The target is Redox-active disulfide protein 2, from unclassified Roseburia.

Target sequence: MKKELLNVKVVGRGCDKYFELLGIVQKAFHNKKQMVTIEEVNNEKEISRLGIRQMPALLVDGRMVVQGTTFETGMVMNALKEM

Starting minibinder sequence: SEEEEEEEEELLKRQQKNLAKTIIMLAFRRAKKNASVKEIKKEVKKEFREVFGKDGDEVFKKYEGLFEEIAKAMAAA

Structure prediction before any mutation:
Amino acid sequence: MKKELLNVKVVGRGCDKYFELLGIVQKAFHNKKQMVTIEEVNNEKEISRLGIRQMPALLVDGRMVVQGTTFETGMVMNALKEM
Amino acid sequence: SEEEEEEEEELLKRQQKNLAKTIIMLAFRRAKKNASVKEIKKEVKKEFREVFGKDGDEVFKKYEGLFEEIAKAMAAA
């Protein structure tokens, strides 16, 4: 039986920090029993709709977990564990 | 159920492909000045081993075509 599906959004305009954050998130859920949908949000209309002011950003089930460029792998991983 | 297992398997396949793509793209974006495609490929293979463990070389071979596509796209930009 599948576990509940977690919704994760990685938001940004495709800069190096965006891809760095995306990679951390993808690695965090790789081979995990937690089922997750990792959505890339790159469209300006969707970015505006979500109210994102600093990029890149990470949302988990609608909650802002990371925003801006000052994240590190350990910080992101710990934030995802607390979810 | 068989439908749930198929959905899970398809999700895991998509996740693997997306992770592979991200690793490759980041390697090209952060490559040292004048790094060759061959050097970048070696770095990608190393990361695949770290991420996918013992399956890393097999997974790289599976996505080698994607690597070449990204290499062409980065050269054209």
């Amino acid at each position: 039986m599948k576990k509940e599906l977690l919704n994760v959004k990685v938001v940004g305009r495709g800069c190096d920090k965006y891809f760095e954050l995306l990679g951390i998130v993808q690695k965090a859920f790789h081979n995990k029993k937690q089922m997750v949908t990792i959505e890339e949000v790159n469209n300006e209309k969707e970015i505006s709709r979500l109210g994102i002011r600093q990029m890149p950003a990470l949302l988990v089930d609608g909650r802002m977990v990371v925003q801006g460029t000052t994240f590190e792998t350990g910080m992101v991983m710990n934030a995802l564990k607390e979810m | 159920s068989e439908e749930e297992e198929e959905e899970e398997e398809e999700l895991l396949k998509r996740q693997q492909k997306n992770l592979a793509k991200t690793i490759i793209m980041l390697a090209f974006r952060r490559a040292k000045k004048n790094a060759s495609v061959k050097e970048i490929k070696k770095e990608v293979k190393k990361e695949f081993r770290e991420v996918f463990g013992k399956d890393g070389d097999e997974v790289f071979k599976k996505y080698e075509g994607l690597f070449e596509e990204i290499a062409k796209a980065m050269a054209a930009a």

All structures and binding outcomes here are computed predictions, with no experiment behind them.

## Round 1: Thr22

The binder's Thr22, in helix 1, rests against target Leu22 and hydrogen-bonds to target Gln26. What is the expected binding outcome of Thr22 to Ile, relative to the starting design?

Prediction: Likely much impaired.

The variant has no reliable placement on the target. Isoleucine keeps threonine's branched shape but is larger and lacks the hydroxyl, so crowding or the lost hydrogen bond could be responsible. The starting design remains the running best.

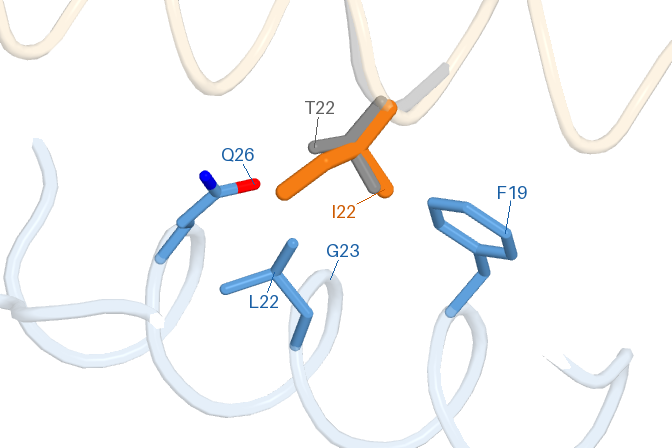
Thr22 to Ile overlaid on the earlier pose, with the old side chain gray, the new one orange, and target Phe19, Leu22, Gly23 and Gln26 blue. Only one of the repeated predictions is pictured each time, with dashes for its possible hydrogen bonds; only those that persist from model to model count as bonds in the text.

## Round 2: Met25

A turn along the binder's helix, Met25 lies against target Phe19. Is Met25 to Ile bad news for binding?

Prediction: No, it's good news.

Ile25 keeps the same partner. Its shorter, less flexible side chain may meet the aromatic ring with less freedom to lose on binding. The mutation is carried forward.

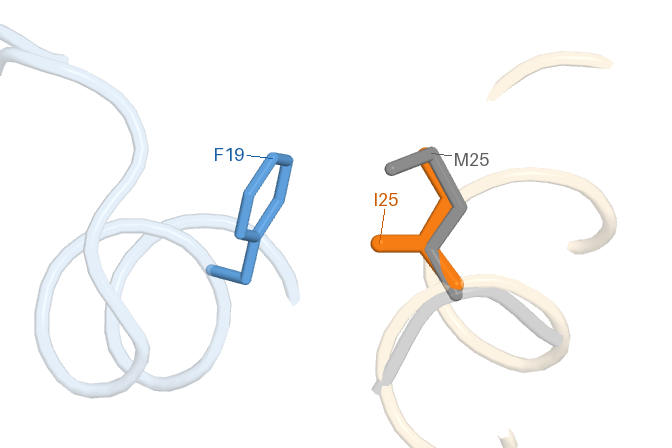
Met25 to Ile beside target Phe19.

## Round 3: Asn18

The binder's Asn18, in helix 1, hydrogen-bonds through its backbone to target Gln26. Does binding get worse or better with Asn18 to Asp?

Prediction: Most likely neither.

The bond survives, as one might expect of a backbone contact. Binder Leu12 now meets target Met35, and binder Gln15 bonds to the backbone of target Gln34, with no clear benefit. The running best keeps Asn18.

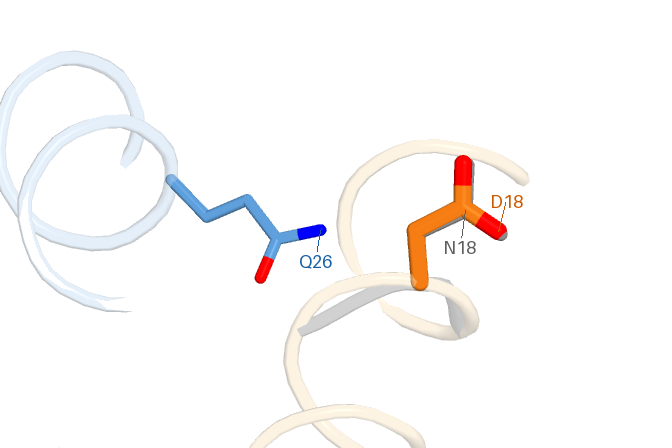
Asn18 to Asp beside target Gln26.

## Round 4: Gln15 and Asn18

In helix 1, binder Gln15 hydrogen-bonds to the backbone of target Val36, while binder Asn18 bonds to target Gln26. What should we expect from Gln15 to Leu with Asn18 to Gly?

Prediction: Binding is likely far weaker than in the running best.

No trustworthy complex emerges. Leucine cannot make side-chain hydrogen bonds and glycine tends to loosen helices, so either could contribute. Both are dropped.

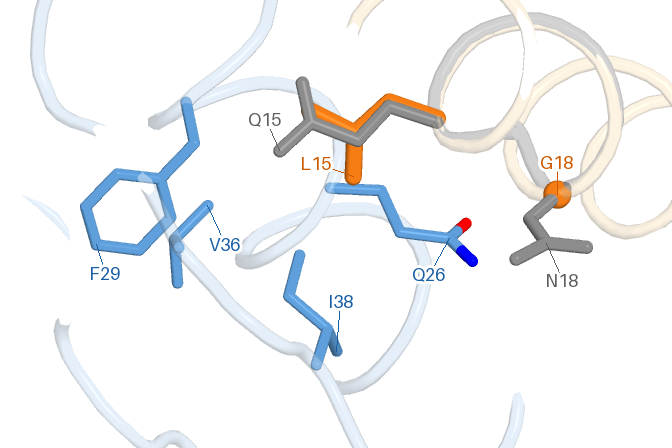
Gln15 to Leu and Asn18 to Gly overlaid on the earlier pose, with target Gln26, Phe29, Val36 and Ile38.

## Round 5: Glu4 and Val51

The binder's Glu4, in helix 1, has no lasting target contact, and its Val51, in helix 2, leans on target Lys27. Are Glu4 to Tyr and Val51 to Gln bad news for binding?

Prediction: Yes, they're bad news.

Tyr4 finds no steady partner and Gln51 still meets target Lys27, so the contacts don't explain the decline. Neither mutation is kept.

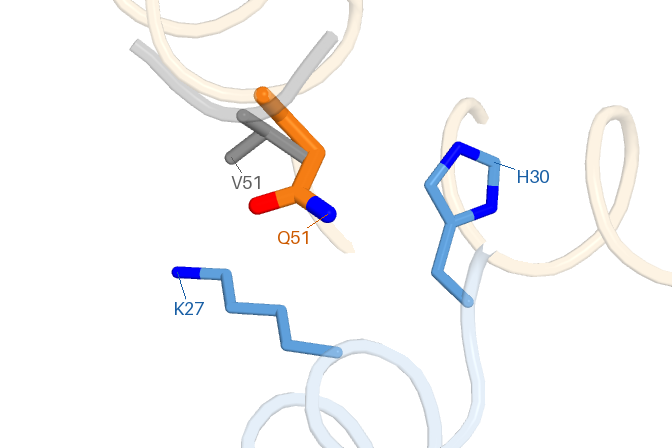
Val51 to Gln with target Lys27 and His30.

## Round 6: Glu8 and Asn18

Early in helix 1, binder Glu8 touches target Met35, and further along, binder Asn18 has its backbone bond to target Gln26. Is binding worse or better with Glu8 to Tyr and Asn18 to Thr?

Prediction: Worse, most likely.

Tyr8 contacts target Lys33 and Met35 and bonds to the backbone of target Lys32, but Thr18 only grazes target Gln26. The lost bond may outweigh the gains, though the two effects can't be separated. The running best stands.

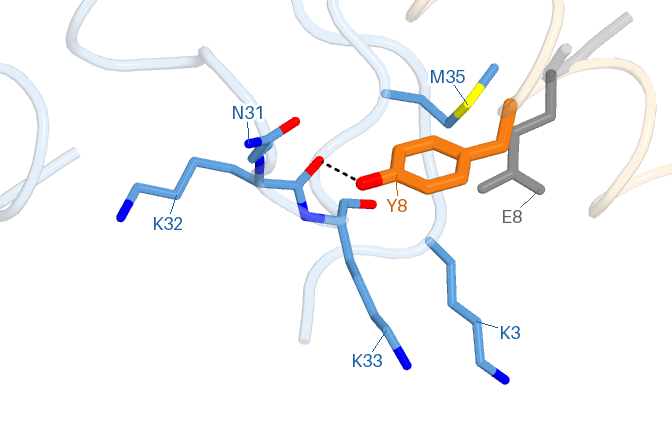
Glu8 to Tyr with target Lys3, Asn31, Lys32, Lys33 and Met35.

## Round 7: Leu11, Gln15 and Arg29

Along helix 1, binder Leu11 contacts target Met35 and Val36, and binder Gln15 bonds to the latter's backbone. Binder Arg29 lies across target Cys15, Asp16 and Phe19, forming a salt bridge with that aspartate and a hydrogen bond to the backbone of target Gly14. What is the expected outcome of Leu11 to Val, Gln15 to Asn and Arg29 to Met?

Prediction: Likely improved binding relative to the running best.

Val11 keeps target Met35, which binder Glu8 largely loses, and Asn15 just brushes target Phe29 and His30. Met29 gives up arginine's polar bonds but still covers target Cys15, Asp16 and Phe19. Binder Thr22 now reaches target Phe19, and binder Leu26 and Arg30 reach target Asp16. A closer fit around this patch may explain the gain, though no mutation is tested alone. All three are carried forward.

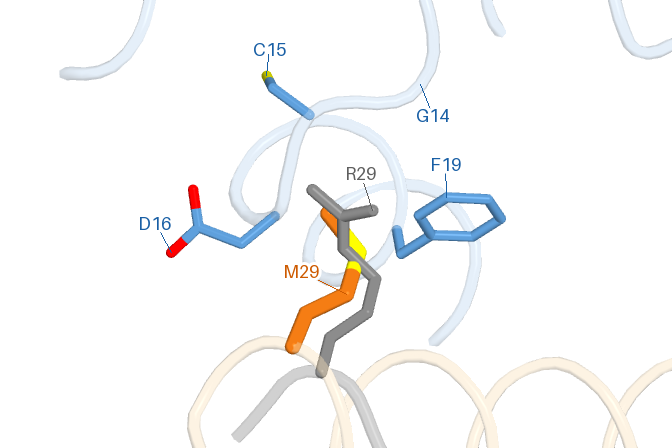
Arg29 to Met with target Gly14, Cys15, Asp16 and Phe19.

## Round 8: Asn15, Leu19 and Thr22

Binder Asn15 skims target Phe29 and His30. In the middle of helix 1, binder Leu19 sits against target Gln26, Lys27 and His30, while binder Thr22 contacts target Phe19 and Leu22 and bonds to target Gln26. Do Asn15 to Thr, Leu19 to Met and Thr22 to Ser spell bad news for binding?

Prediction: Yes, very bad news.

The binder can't be placed with confidence. Serine retains a hydroxyl but lacks threonine's methyl group, which may matter for packing, although the other mutations could equally be responsible. None is kept.

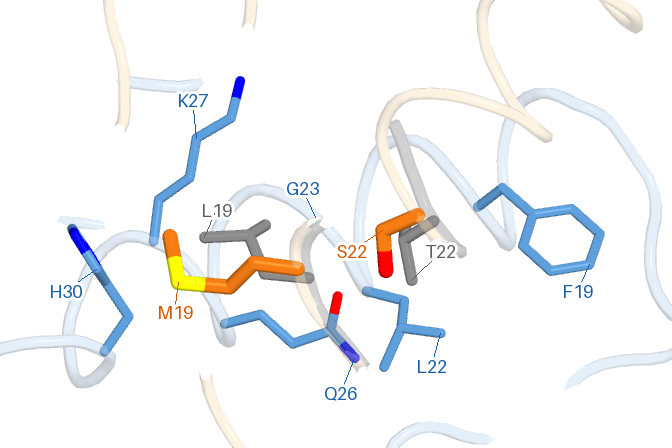
Thr22 to Ser and Leu19 to Met overlaid on the earlier pose, with target Phe19, Leu22, Gly23, Gln26, Lys27 and His30.

## Round 9: Thr22 and Met29

Binder Thr22 and Met29 share target Phe19, with the threonine also bonding to target Gln26 and the methionine covering target Cys15 and Asp16. Does binding get worse or better with Thr22 to Leu and Met29 to His?

Prediction: Far worse, most likely.

No dependable bound arrangement appears, and both mutations are discarded. Like isoleucine in round 1, leucine adds bulk and removes the hydroxyl, which suggests the site needs something small and polar. Histidine's share is unknown.

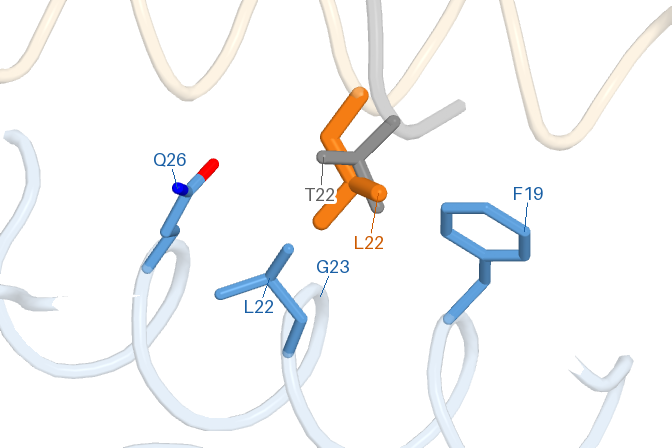
Thr22 to Leu with target Phe19, Leu22, Gly23 and Gln26.

## Round 10: Leu26

The binder's Leu26, in helix 1, nestles against target Asp16, Phe19 and Glu20. How is Leu26 to Met expected to bind relative to the running best?

Prediction: Likely much more weakly.

Met26 keeps target Phe19 and Glu20 but loses Asp16, and binder Thr22 loses its packing against target Phe19 and Leu22. Binder Arg30 is no longer near the like charge of target Lys17, but that is evidently not enough to compensate. Leucine's branched shape probably helps seat this whole stretch of helix. Leu26 stays.

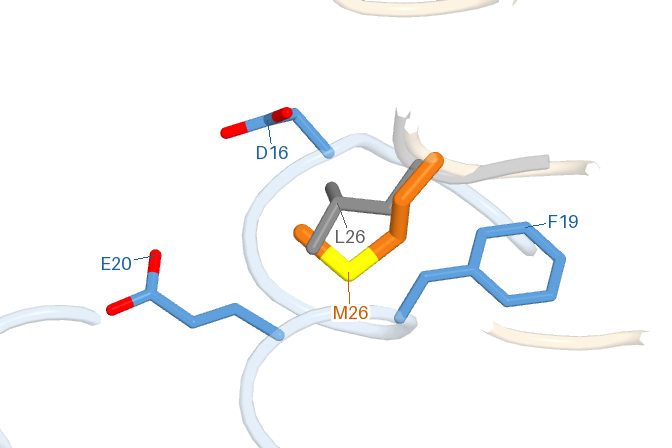
Leu26 to Met with target Asp16, Phe19 and Glu20.

## Round 11: Glu8, Leu26 and Phe52

Binder Glu8 hardly reaches target Met35, binder Leu26 covers target Asp16, Phe19 and Glu20, and binder Phe52, in helix 2, rests on target His30. Are Glu8 to Asp, Leu26 to Ile and Phe52 to Val bad news for binding?

Prediction: Yes, and by a wide margin.

The variant has no convincing docked position. Isoleucine shifts the branch point at a seemingly shape-sensitive site, and valine removes an aromatic ring, so either may spoil the fit. All three are dropped.

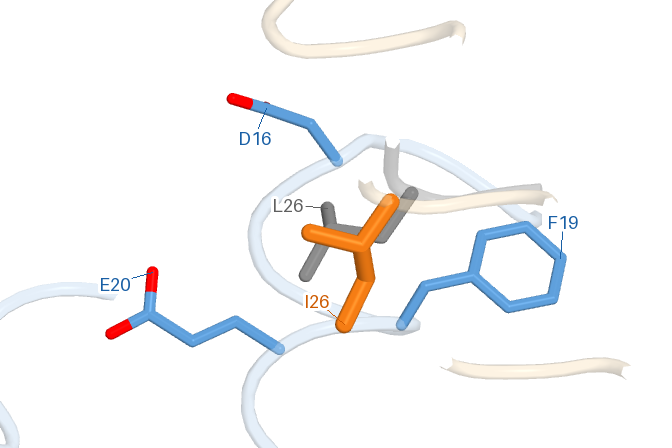
Leu26 to Ile overlaid on the earlier pose, with target Asp16, Phe19 and Glu20.

## Round 12: Leu19 and Ile25

Binder Leu19 spans target Gln26, Lys27 and His30, and binder Ile25 touches target Phe19. Do Leu19 to Gly and Ile25 to Leu make binding worse or better?

Prediction: Much worse, most likely.

The modelled complex is too uncertain to show contacts. Glycine is the likelier culprit, since it removes a central side chain and can destabilize the helix, but it isn't tested alone. The running best is unchanged.

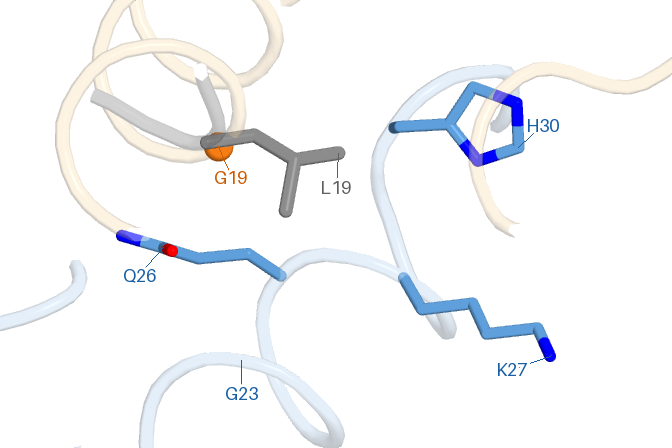
Leu19 to Gly with target Gly23, Gln26, Lys27 and His30.

## Round 13: Leu26

Binder Leu26 offers a nonpolar surface to target Asp16, Phe19 and Glu20. What binding outcome is expected from Leu26 to Gln?

Prediction: Likely severely impaired relative to the running best.

Gln26 holds only target Phe19. Binder Thr22 loses that ring and binder Arg30 loses its packing against target Glu20, while binder Asn15 gains contact with target His30 and a bond to the backbone of target Phe29. Since nonpolar methionine also does badly, shape probably matters beyond simple greasiness. Leucine is retained.

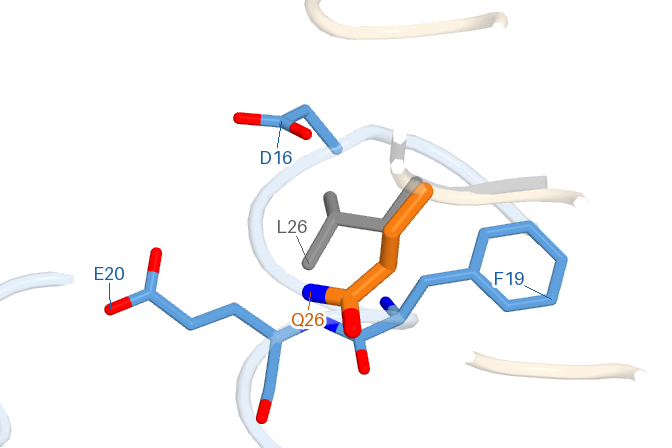
Leu26 to Gln with target Asp16, Phe19 and Glu20.

## Round 14: Val11 and Asn15

Binder Val11 contacts target Met35, and binder Asn15 lightly touches target Phe29 and His30. Is pairing Val11 to Asn with Asn15 to Gln bad news for binding?

Prediction: No, it's good news.

Asn11 keeps target Met35. The restored Gln15 brushes target Phe29, His30, Asn31 and Val36 without regaining its original hydrogen bond. Glutamine's longer reach or greater liking for helices may help, but such faint contacts explain little. Both mutations join the running best.

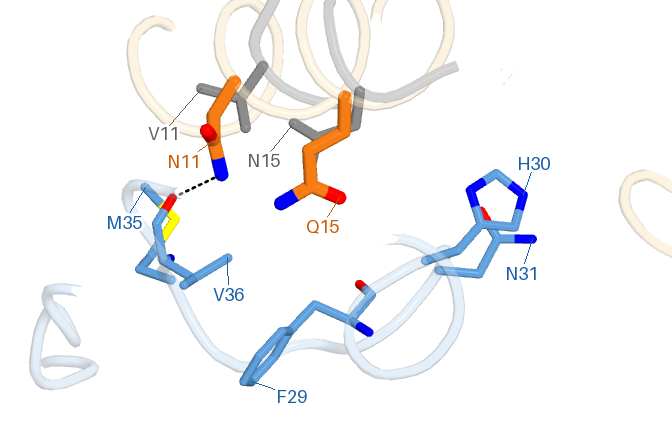
Asn15 to Gln and Val11 to Asn with target Phe29, His30, Asn31, Met35 and Val36.

## Round 15: Glu5, Leu12 and Met29

The binder's Glu5 and Leu12, in helix 1, have no stable target partners, while its Met29 covers target Cys15, Asp16 and Phe19. Is binding worse or better with Glu5 to Ser, Leu12 to Phe and Met29 to Arg?

Prediction: Worse, most likely.

Phe12 only grazes target His30 and Asn31. Arg29 recovers its salt bridge to target Asp16 and its bond to target Gly14, but binder Thr22 loses target Phe19, and binder Leu26 and Arg30 no longer press against target Asp16. This undoes the packing gained in round 7, suggesting that arginine's bonds come at its neighbours' expense. Nothing is carried forward.

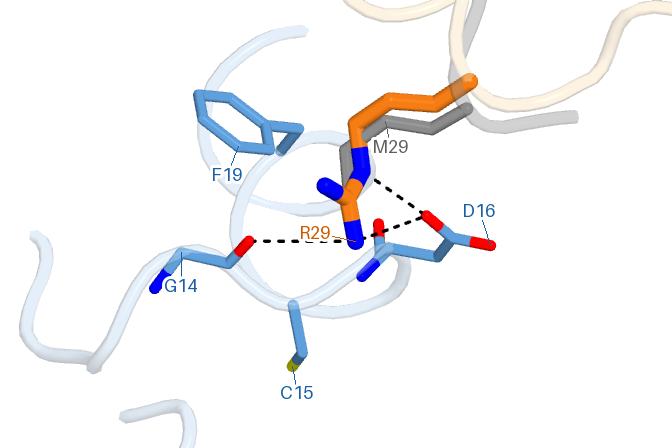
Met29 to Arg with target Gly14, Cys15, Asp16 and Phe19.

## Round 16: Leu12, Met29 and Ala75

Binder Ala75, in helix 3, has no consistent target contact, and neither does binder Leu12. Binder Met29 still lies on target Cys15, Asp16 and Phe19. What is the expected outcome of Leu12 to Phe, Met29 to Arg and Ala75 to Met?

Prediction: Binding is likely far poorer than in the running best.

Phe12 skims target Asn31, and Met75 finds no steady partner. Arg29 makes the same trade as in round 15, gaining polar bonds while its neighbours lose packing. The contacts don't explain the larger drop, and because both rounds include Phe12, arginine can't take sole blame. The mutations are dropped.

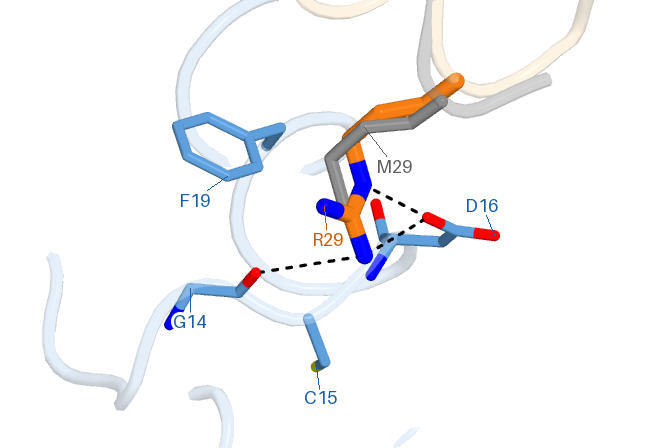
Met29 to Arg beside target Gly14, Cys15, Asp16 and Phe19.

## The overall best

The design from round 14 is the overall best, predicted to bind far better than the start. Its net mutations are Leu11 to Asn, Met25 to Ile and Arg29 to Met.

Final sequence: SEEEEEEEEENLKRQQKNLAKTIIILAFMRAKKNASVKEIKKEVKKEFREVFGKDGDEVFKKYEGLFEEIAKAMAAA

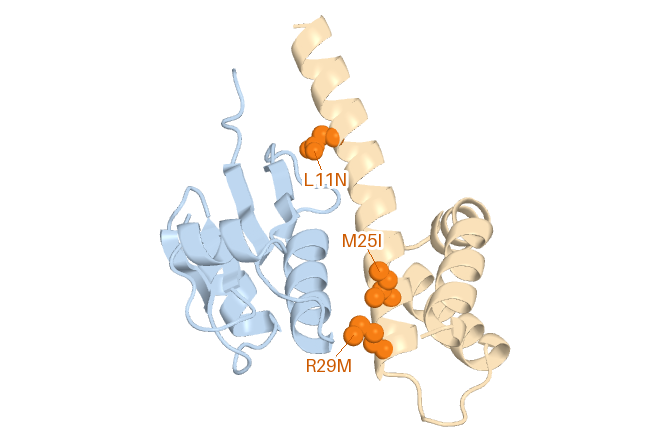
The final complex, with the target pale blue, the binder pale orange, and side chains that differ from the start as orange spheres.

## What this target wants

The predictions favor a helix fitted closely around target Phe19, using binder Thr22, Ile25, Leu26 and Met29. Position 22 suits threonine, which is small and hydrogen-bonds to target Gln26. Position 25 prefers isoleucine to methionine, and position 26 strongly prefers leucine to methionine or glutamine. At position 29, designs with uncharged methionine outperform those with arginine, though other mutations always accompany that swap.

Around this core, the favored design keeps a large nonpolar Leu19 against target Gln26, Lys27 and His30. Binder Val51 and Phe52 add nonpolar support at target Lys27 and His30, respectively. Salt bridges link binder Arg30 to target Asp16 and Glu20, binder Glu47 to target Lys27, and binder Glu8 to target Lys3, although none is tested alone. Near target Met35, the polar binder pair Asn11 and Gln15 is favored.

The predictions argue against replacing binder Thr22 or Leu26, since every variant that does so fares far worse. More tentatively, they discourage putting glycine in the middle of the binding helix and adding polar bonds at the cost of close packing around target Asp16 and Phe19.